Interviewer: What is the target, and where is its site?

Designer: It is a bacterial HicB family protein, possibly a single domain. The site spans strands, adjoining loops and a helix face.

Interviewer: The target sequence is: MDVNKYTYKVFWSEEDQEYVATVAEFPSLSWLASDRQKAESGLLHLVAEVIEDLEQNGEKAPVPLG

The starting antibody Fv is: VH: EVQLVQSGPEVKKPGASIKVSCRASGYTFTDRAITWVRQAPGQGLEWMGWIDPESGNTNSAQKFQGRVTMTTDTSTSTAYMEVRSLRSDDTAVYYCARLTGAGYYPATIAYWGQGTLVTVSS VL: DIVMTQSPLSLPVTLGQPASISCRSSRGFLGFYADSSINWFQQRPGQSPRRLIHNLDDRSSGVPDRFSGSGSRTDFTLKISRVEAEDVGVYYCMQNLELPYTFGQGTKVEIK

Predicted starting complex, target first:
Amino acid sequence: MDVNKYTYKVFWSEEDQEYVATVAEFPSLSWLASDRQKAESGLLHLVAEVIEDLEQNGEKAPVPLG
Amino acid sequence: EVQLVQSGPEVKKPGASIKVSCRASGYTFTDRAITWVRQAPGQGLEWMGWIDPESGNTNSAQKFQGRVTMTTDTSTSTAYMEVRSLRSDDTAVYYCARLTGAGYYPATIAYWGQGTLVTVSS
Amino acid sequence: DIVMTQSPLSLPVTLGQPASISCRSSRGFLGFYADSSINWFQQRPGQSPRRLIHNLDDRSSGVPDRFSGSGSRTDFTLKISRVEAEDVGVYYCMQNLELPYTFGQGTKVEIK
């Protein structure tokens, strides 16, 4: 599974004073970080790990929307 | 800017209770959980629990279950932590702190109040 | 409960020299998410704790780049590349992987 095909967004949170990365296909996941690139990278690693865990448990990963 | 302003220091006798207040500003109070951490004199930090102001849900460390109640008043953006049946070893500085993150990301501690010294002595 | 054990508990340092603080967990943190559940706080004398680092190695706003975090599994480290006088205080690691959140015992950094 190519995690780069999922739909990512990164935005600034005034309340946390950090960047927030989100991914449409995994609405329960986010990653907060001090800069945009760290937020995106952290979320990509998290998504990759979640997919690996789903496959090990015989569960199906979400299909990329785009 | 996020600020957490706590109530002033207190002296209590064993067996009494204490309710520490923590007024939050600089963000939407119901968007983030408040956690409580204490520090006995000359000792390290000890996590007590947290409360989600939107739902009212709480989680407390097992050590404090049955003695600690955490509440909020959303109309005043204030969190409260009450310790009942105080003992001398409850003497500590009690901190409120705000957790980070919205929704699904595991939260960590980002902003701390100034602390409230509670002294329990006979 | 996950026990976090710091060493050393007392760390006298010379100004301008590097310092290193170890934090060891009682359970292995397996994977990116778990390893990212490490935080470091600084408590200067008479002050509230201040977050230095979260997500293992991500410095908070206003924290000098001489502070860095690293580690994996059971072994985590806070490094100060060149100690300054303002770095005096007690440093705590904390895990937020699971409840209850737990802190190390603290490492007192002093200038010798």

Designer: Numbering is sequential along each chain. Binder residues carry VH or VL, and the rest are the target's. All structures and outcomes here are computed, so real binding may differ.

Interviewer: VH T28 hydrogen-bonds to E15. VL D58 hydrogen-bonds to S34 and salt-bridges K38, near the like-charged E18. Suppose VH T28H + VL D58Y were present. Would predicted binding be poorer?

Designer: Yes, far poorer, with no reliable placement on the target. Losing those polar bonds may be responsible, but the mutations' effects cannot be separated.

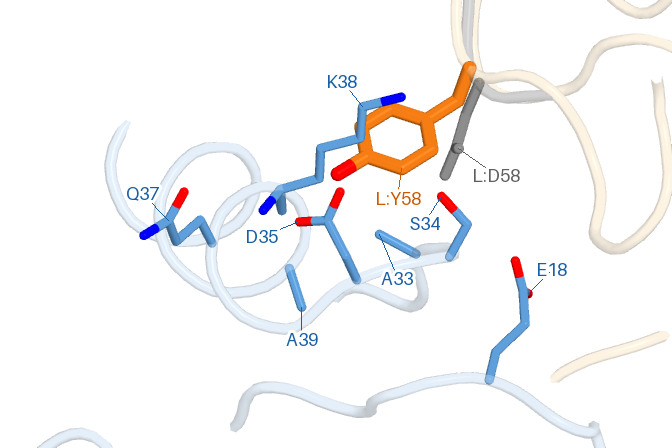
VL D58Y is overlaid on the parent pose near E18, S34 and K38, with the old side chain gray, the new orange and target residues blue. Dashes in these pictures mark polar contacts in a single prediction; only those that persist from model to model count as bonds in the text.

Interviewer: VL N55 rests against W31 and hydrogen-bonds to the L32 backbone. Is VL N55R expected to keep, gain or lose binding?

Designer: Likely to lose a great deal. The pose becomes uncertain. Arginine is probably too long for a spot where a short amide reaches the target's backbone.

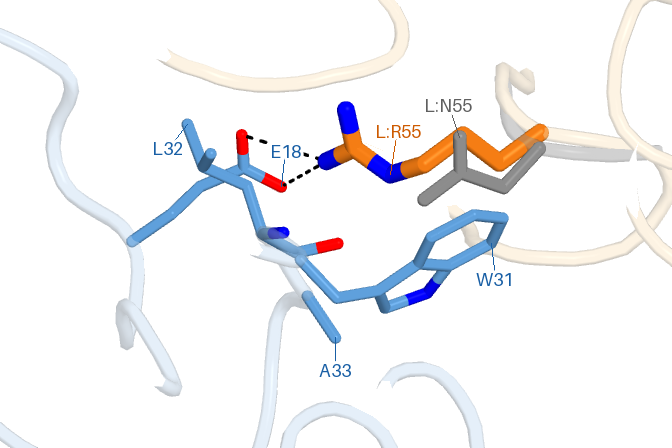
VL N55R is shown with E18, W31, L32 and A33.

Interviewer: VH D52 has no stable target contact, and VH G101 grazes D16 and L32. Is VH D52N + VH G101K predicted to be stronger or weaker than the parent sequence?

Designer: Weaker. VH N52 remains unengaged, while VH K101 lies against V20 and L32. VH Y104 gains a backbone hydrogen bond with S28 and contact with L29. These added contacts do not explain the decline.

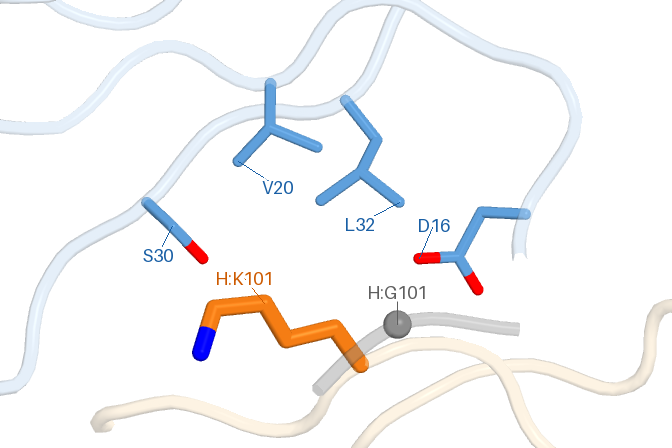
VH G101K is shown with D16, V20, S30 and L32.

Interviewer: VH Y27 leans on E15. Would VH Y27N make a poorer binder?

Designer: Yes, a poorer one is predicted. Asparagine still touches E15 and bonds to its backbone, and VH R98 gains a salt bridge to E15. However, VH T28 and VH R98 lose hydrogen bonds to E15, and VH R98 loses its bridge to D16. The aromatic ring may support the better arrangement around this acidic loop.

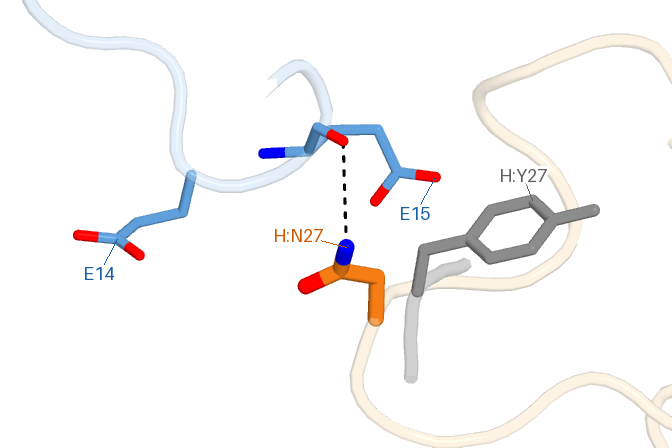
VH Y27N is shown with E14 and E15.

Interviewer: VH N57 makes no lasting contact. VL Y33 touches L46, and its backbone bonds to E49. Should VH N57D + VL Y33R keep, gain or lose binding?

Designer: It is expected to gain, and becomes the parent sequence. VH D57 stays unengaged, and VL R33 retains the tyrosine's contacts. Elsewhere, VH Y105 gains a backbone bond with S30, VH P106 meets W31, and VL R51 salt-bridges E18. Positive charge may suit the surroundings of E49, though neither mutation can be credited alone.

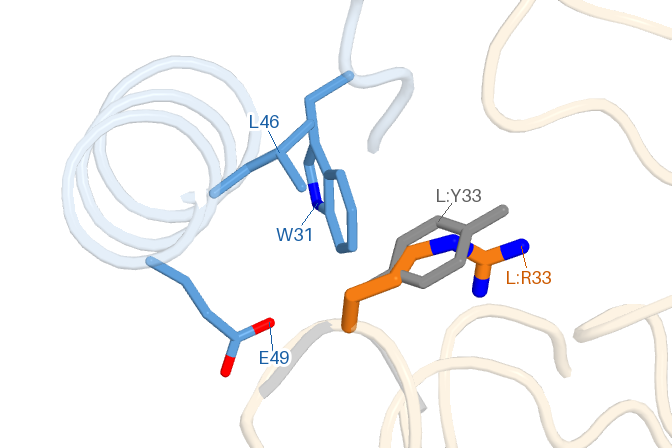
VL Y33R is shown with W31, L46 and E49.

Interviewer: VL S36 sits against W31. Which better describes VL S36A, stronger or weaker?

Designer: Weaker, by prediction. Alanine still touches W31, but VH Y105 loses its S30 bond and VH P106 leaves W31. The serine hydroxyl may help position the neighboring loops.

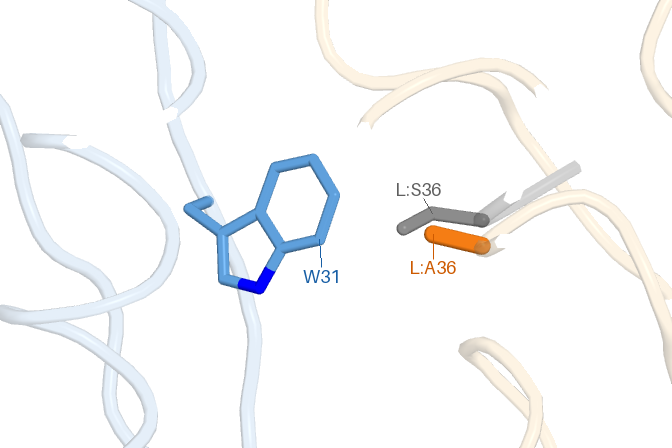
VL S36A is shown with W31.

Interviewer: VH Y105 pairs its backbone with S28 and S30 and touches L29. VL F32 lies against W31, G42 and H45, its backbone bonded to E49. With VH Y105I + VL F32N, would binding be poorer?

Designer: Yes, predicted binding is far poorer. VH I105 holds no stable contact. VL N32 hydrogen-bonds to H45 and keeps the E49 bond, but loses W31 and G42. Removing either aromatic ring could account for the drop.

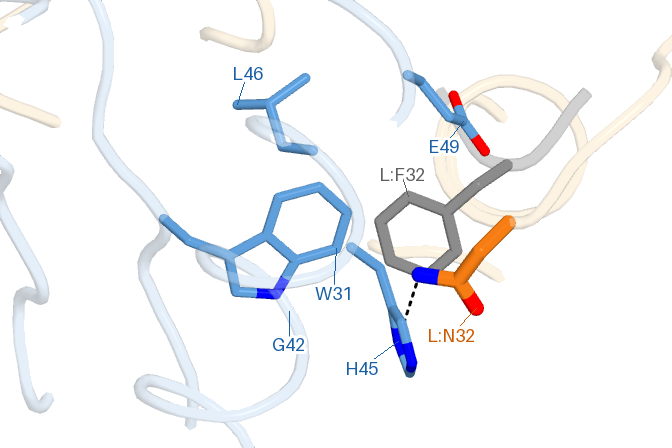
VL F32N is shown with W31, G42, H45 and E49.

Interviewer: VH G101 only brushes D16 and L32. Is VH G101I expected to keep, gain or lose binding?

Designer: Likely to lose heavily. Isoleucine presses against L32, while the VH Y105 bond to S30 and the VH P106 contact with W31 disappear. Glycine probably permits a CDR-H3 shape that larger residues disturb.

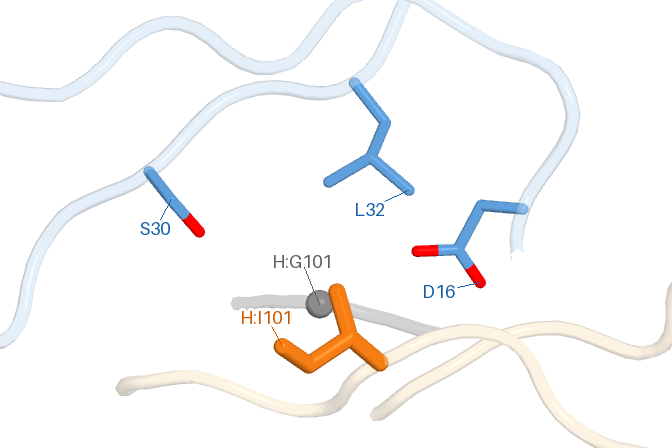
VH G101I is shown with D16, S30 and L32.

Interviewer: VL N55 engages W31 and the L32 backbone, while VL D58 engages A33, S34 and K38. Is VL N55M + VL D58Y stronger or weaker?

Designer: Far weaker in the prediction, without a dependable pose. Methionine cannot reproduce the amide's hydrogen bonding, and tyrosine cannot form the salt bridge. Either loss could matter.

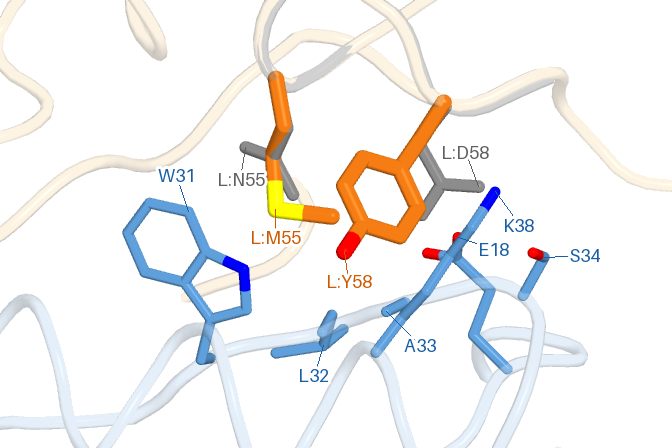
VL N55M + VL D58Y is overlaid on the parent pose near W31, L32, S34 and K38.

Interviewer: VH R32 salt-bridges E15 and D16, and VL D58 holds S34 and K38. Suppose VH R32H + VL D58T were present. Would the binder be poorer?

Designer: Yes, it is predicted to be far poorer, and its placement is unresolved. Both mutations replace a charged partner with a largely neutral one, a plausible cause, although their shares are unknown.

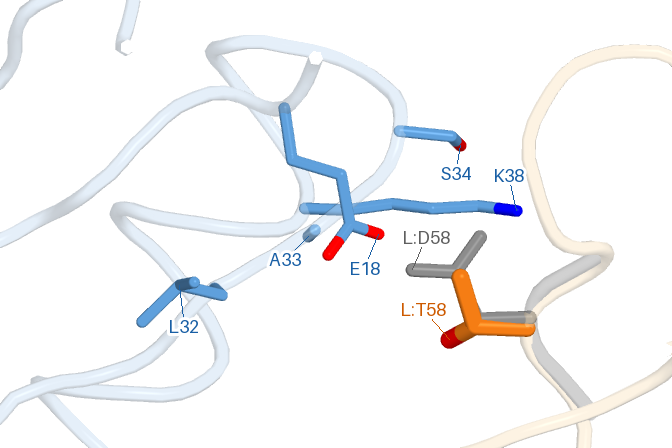
VL D58T is overlaid on the parent pose near E18, S34 and K38.

Interviewer: VL G31 skims E49, and the framework residue VL H54 touches and hydrogen-bonds to E18. Should VL G31N + VL H54R keep, gain or lose binding?

Designer: A large loss is expected. VL N31 rests on E49, and VL R54 salt-bridges E18 and touches A33. VH Y105 gains contact with W31 but loses its S30 bond. Added bulk at either position may shift the interface enough to outweigh the new salt bridge.

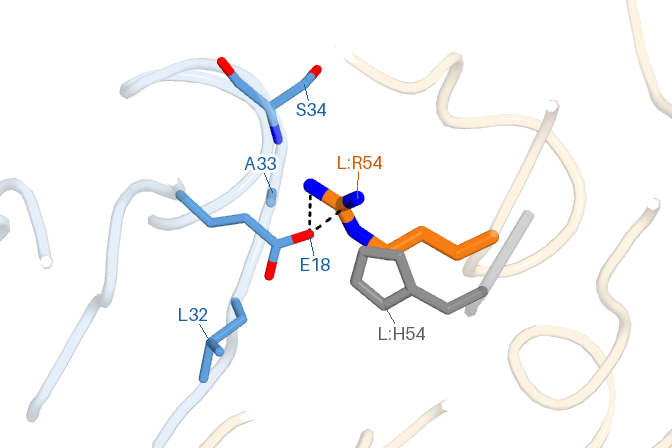
VL H54R is shown with E18, L32, A33 and S34.

Interviewer: Take VH G101K alone, replacing the glycine that grazes D16 and L32. Stronger or weaker than the parent sequence?

Designer: Weaker, as modelled. The lysine's backbone bonds to D16, but VH Y105 loses its S30 bond and VH P106 loses W31. Every variant replacing this glycine falls behind, which suggests the loop needs its small size or flexibility.

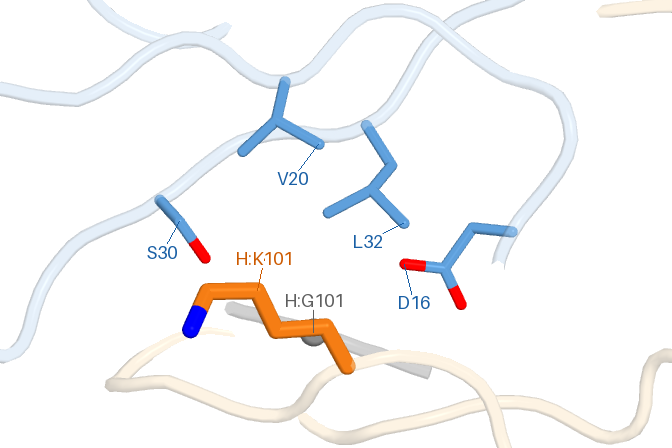
VH G101K is shown with D16, V20, S30 and L32.

Interviewer: VH Y105 runs along S28, L29 and S30, while VL R59 scarcely reaches S34. Would VH Y105F + VL R59Y bind more poorly?

Designer: Yes, poorer binding is predicted. VL Y59 remains marginal, VH F105 has no persistent contact, and VH P106 loses W31. The VH Y105 hydroxyl may steady the loop for backbone pairing, but this variant does not isolate it.

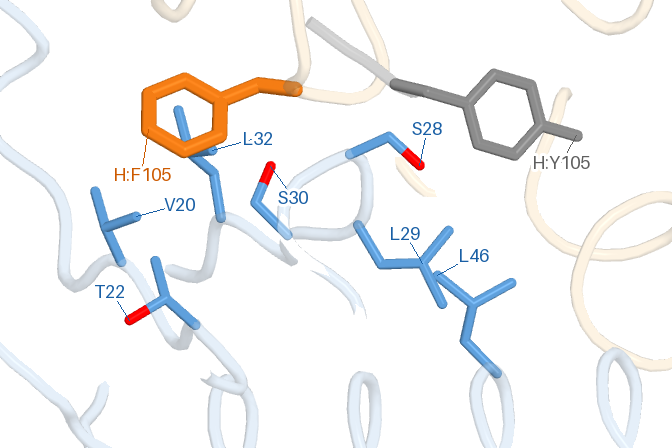
VH Y105F is shown with S28, L29 and S30.

Interviewer: In the parent sequence, VH Y104 only brushes S28. Is VH Y104R expected to keep, gain or lose binding?

Designer: Likely to gain, and it is carried forward. Arginine lies along T22, S28, L29 and S30, and VL R33 now reaches W31. No new salt bridge appears, so the benefit probably comes from a long, flexible side chain fitting this surface.

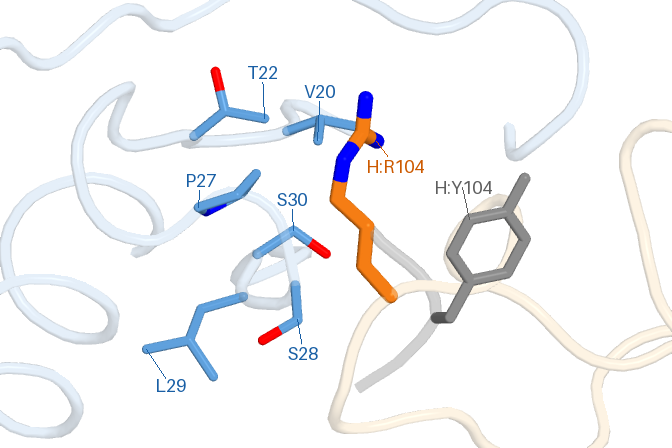
VH Y104R is shown with T22, S28, L29 and S30.

Interviewer: VH D31 sits near E15, and both are negative. Is VH D31N stronger or weaker?

Designer: Neither; it is predicted to bind equivalently, so the parent sequence stays. Asparagine replaces the like-charge approach with a hydrogen bond to E15. That apparent improvement brings no clear benefit, and the contacts do not say why.

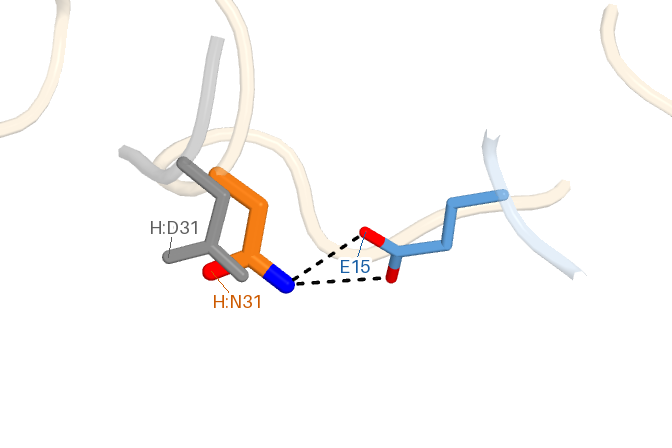
VH D31N is shown with E15.

Interviewer: Which design is best overall?

Designer: The one carrying VH N57D + VH Y104R + VL Y33R. It is predicted to bind far better than the start, with a confidently modelled interface.

Its sequence is: VH: EVQLVQSGPEVKKPGASIKVSCRASGYTFTDRAITWVRQAPGQGLEWMGWIDPESGDTNSAQKFQGRVTMTTDTSTSTAYMEVRSLRSDDTAVYYCARLTGAGRYPATIAYWGQGTLVTVSS VL: DIVMTQSPLSLPVTLGQPASISCRSSRGFLGFRADSSINWFQQRPGQSPRRLIHNLDDRSSGVPDRFSGSGSRTDFTLKISRVEAEDVGVYYCMQNLELPYTFGQGTKVEIK

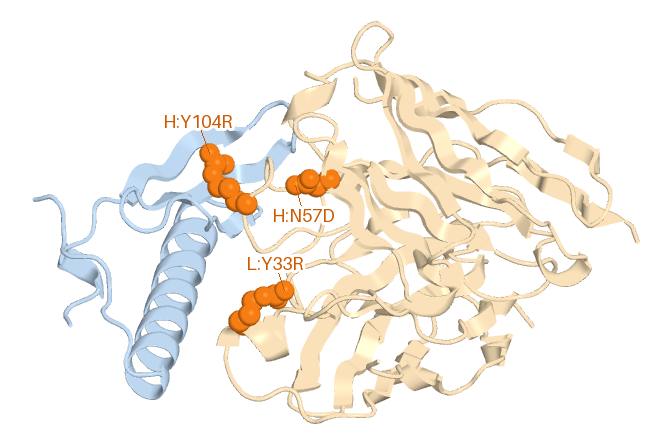
The whole final complex shows the target in pale blue and the binder in pale orange, with side chains that differ from the start as orange spheres.

Interviewer: What does this target want from a binder?

Designer: The predictions favor positive partners for its acidic residues: VH R32 and VH R98 at E15 and D16, supported by aromatic VH Y27, and VL R51 at E18, alongside VL H54.

Along S28 to S30, they favor long VH R104 and the backbone pairing of VH Y105, with glycine kept at VH position 101. Around W31 and the helix, they favor aromatic VL F32, long VL R33, small polar VL S36 and VH P106. Short polar side chains suit L32 to K38, with VL N55 bonding to the backbone and VL D58 pairing with S34 and K38. The evidence for several of these, including VL D58 and VL F32, comes only from paired mutations.

They disfavor bulk at VH G101 or VL N55, and removing established salt bridges. Above all, a new local contact is a poor trade when CDR-H3 loses its backbone pairing with S30.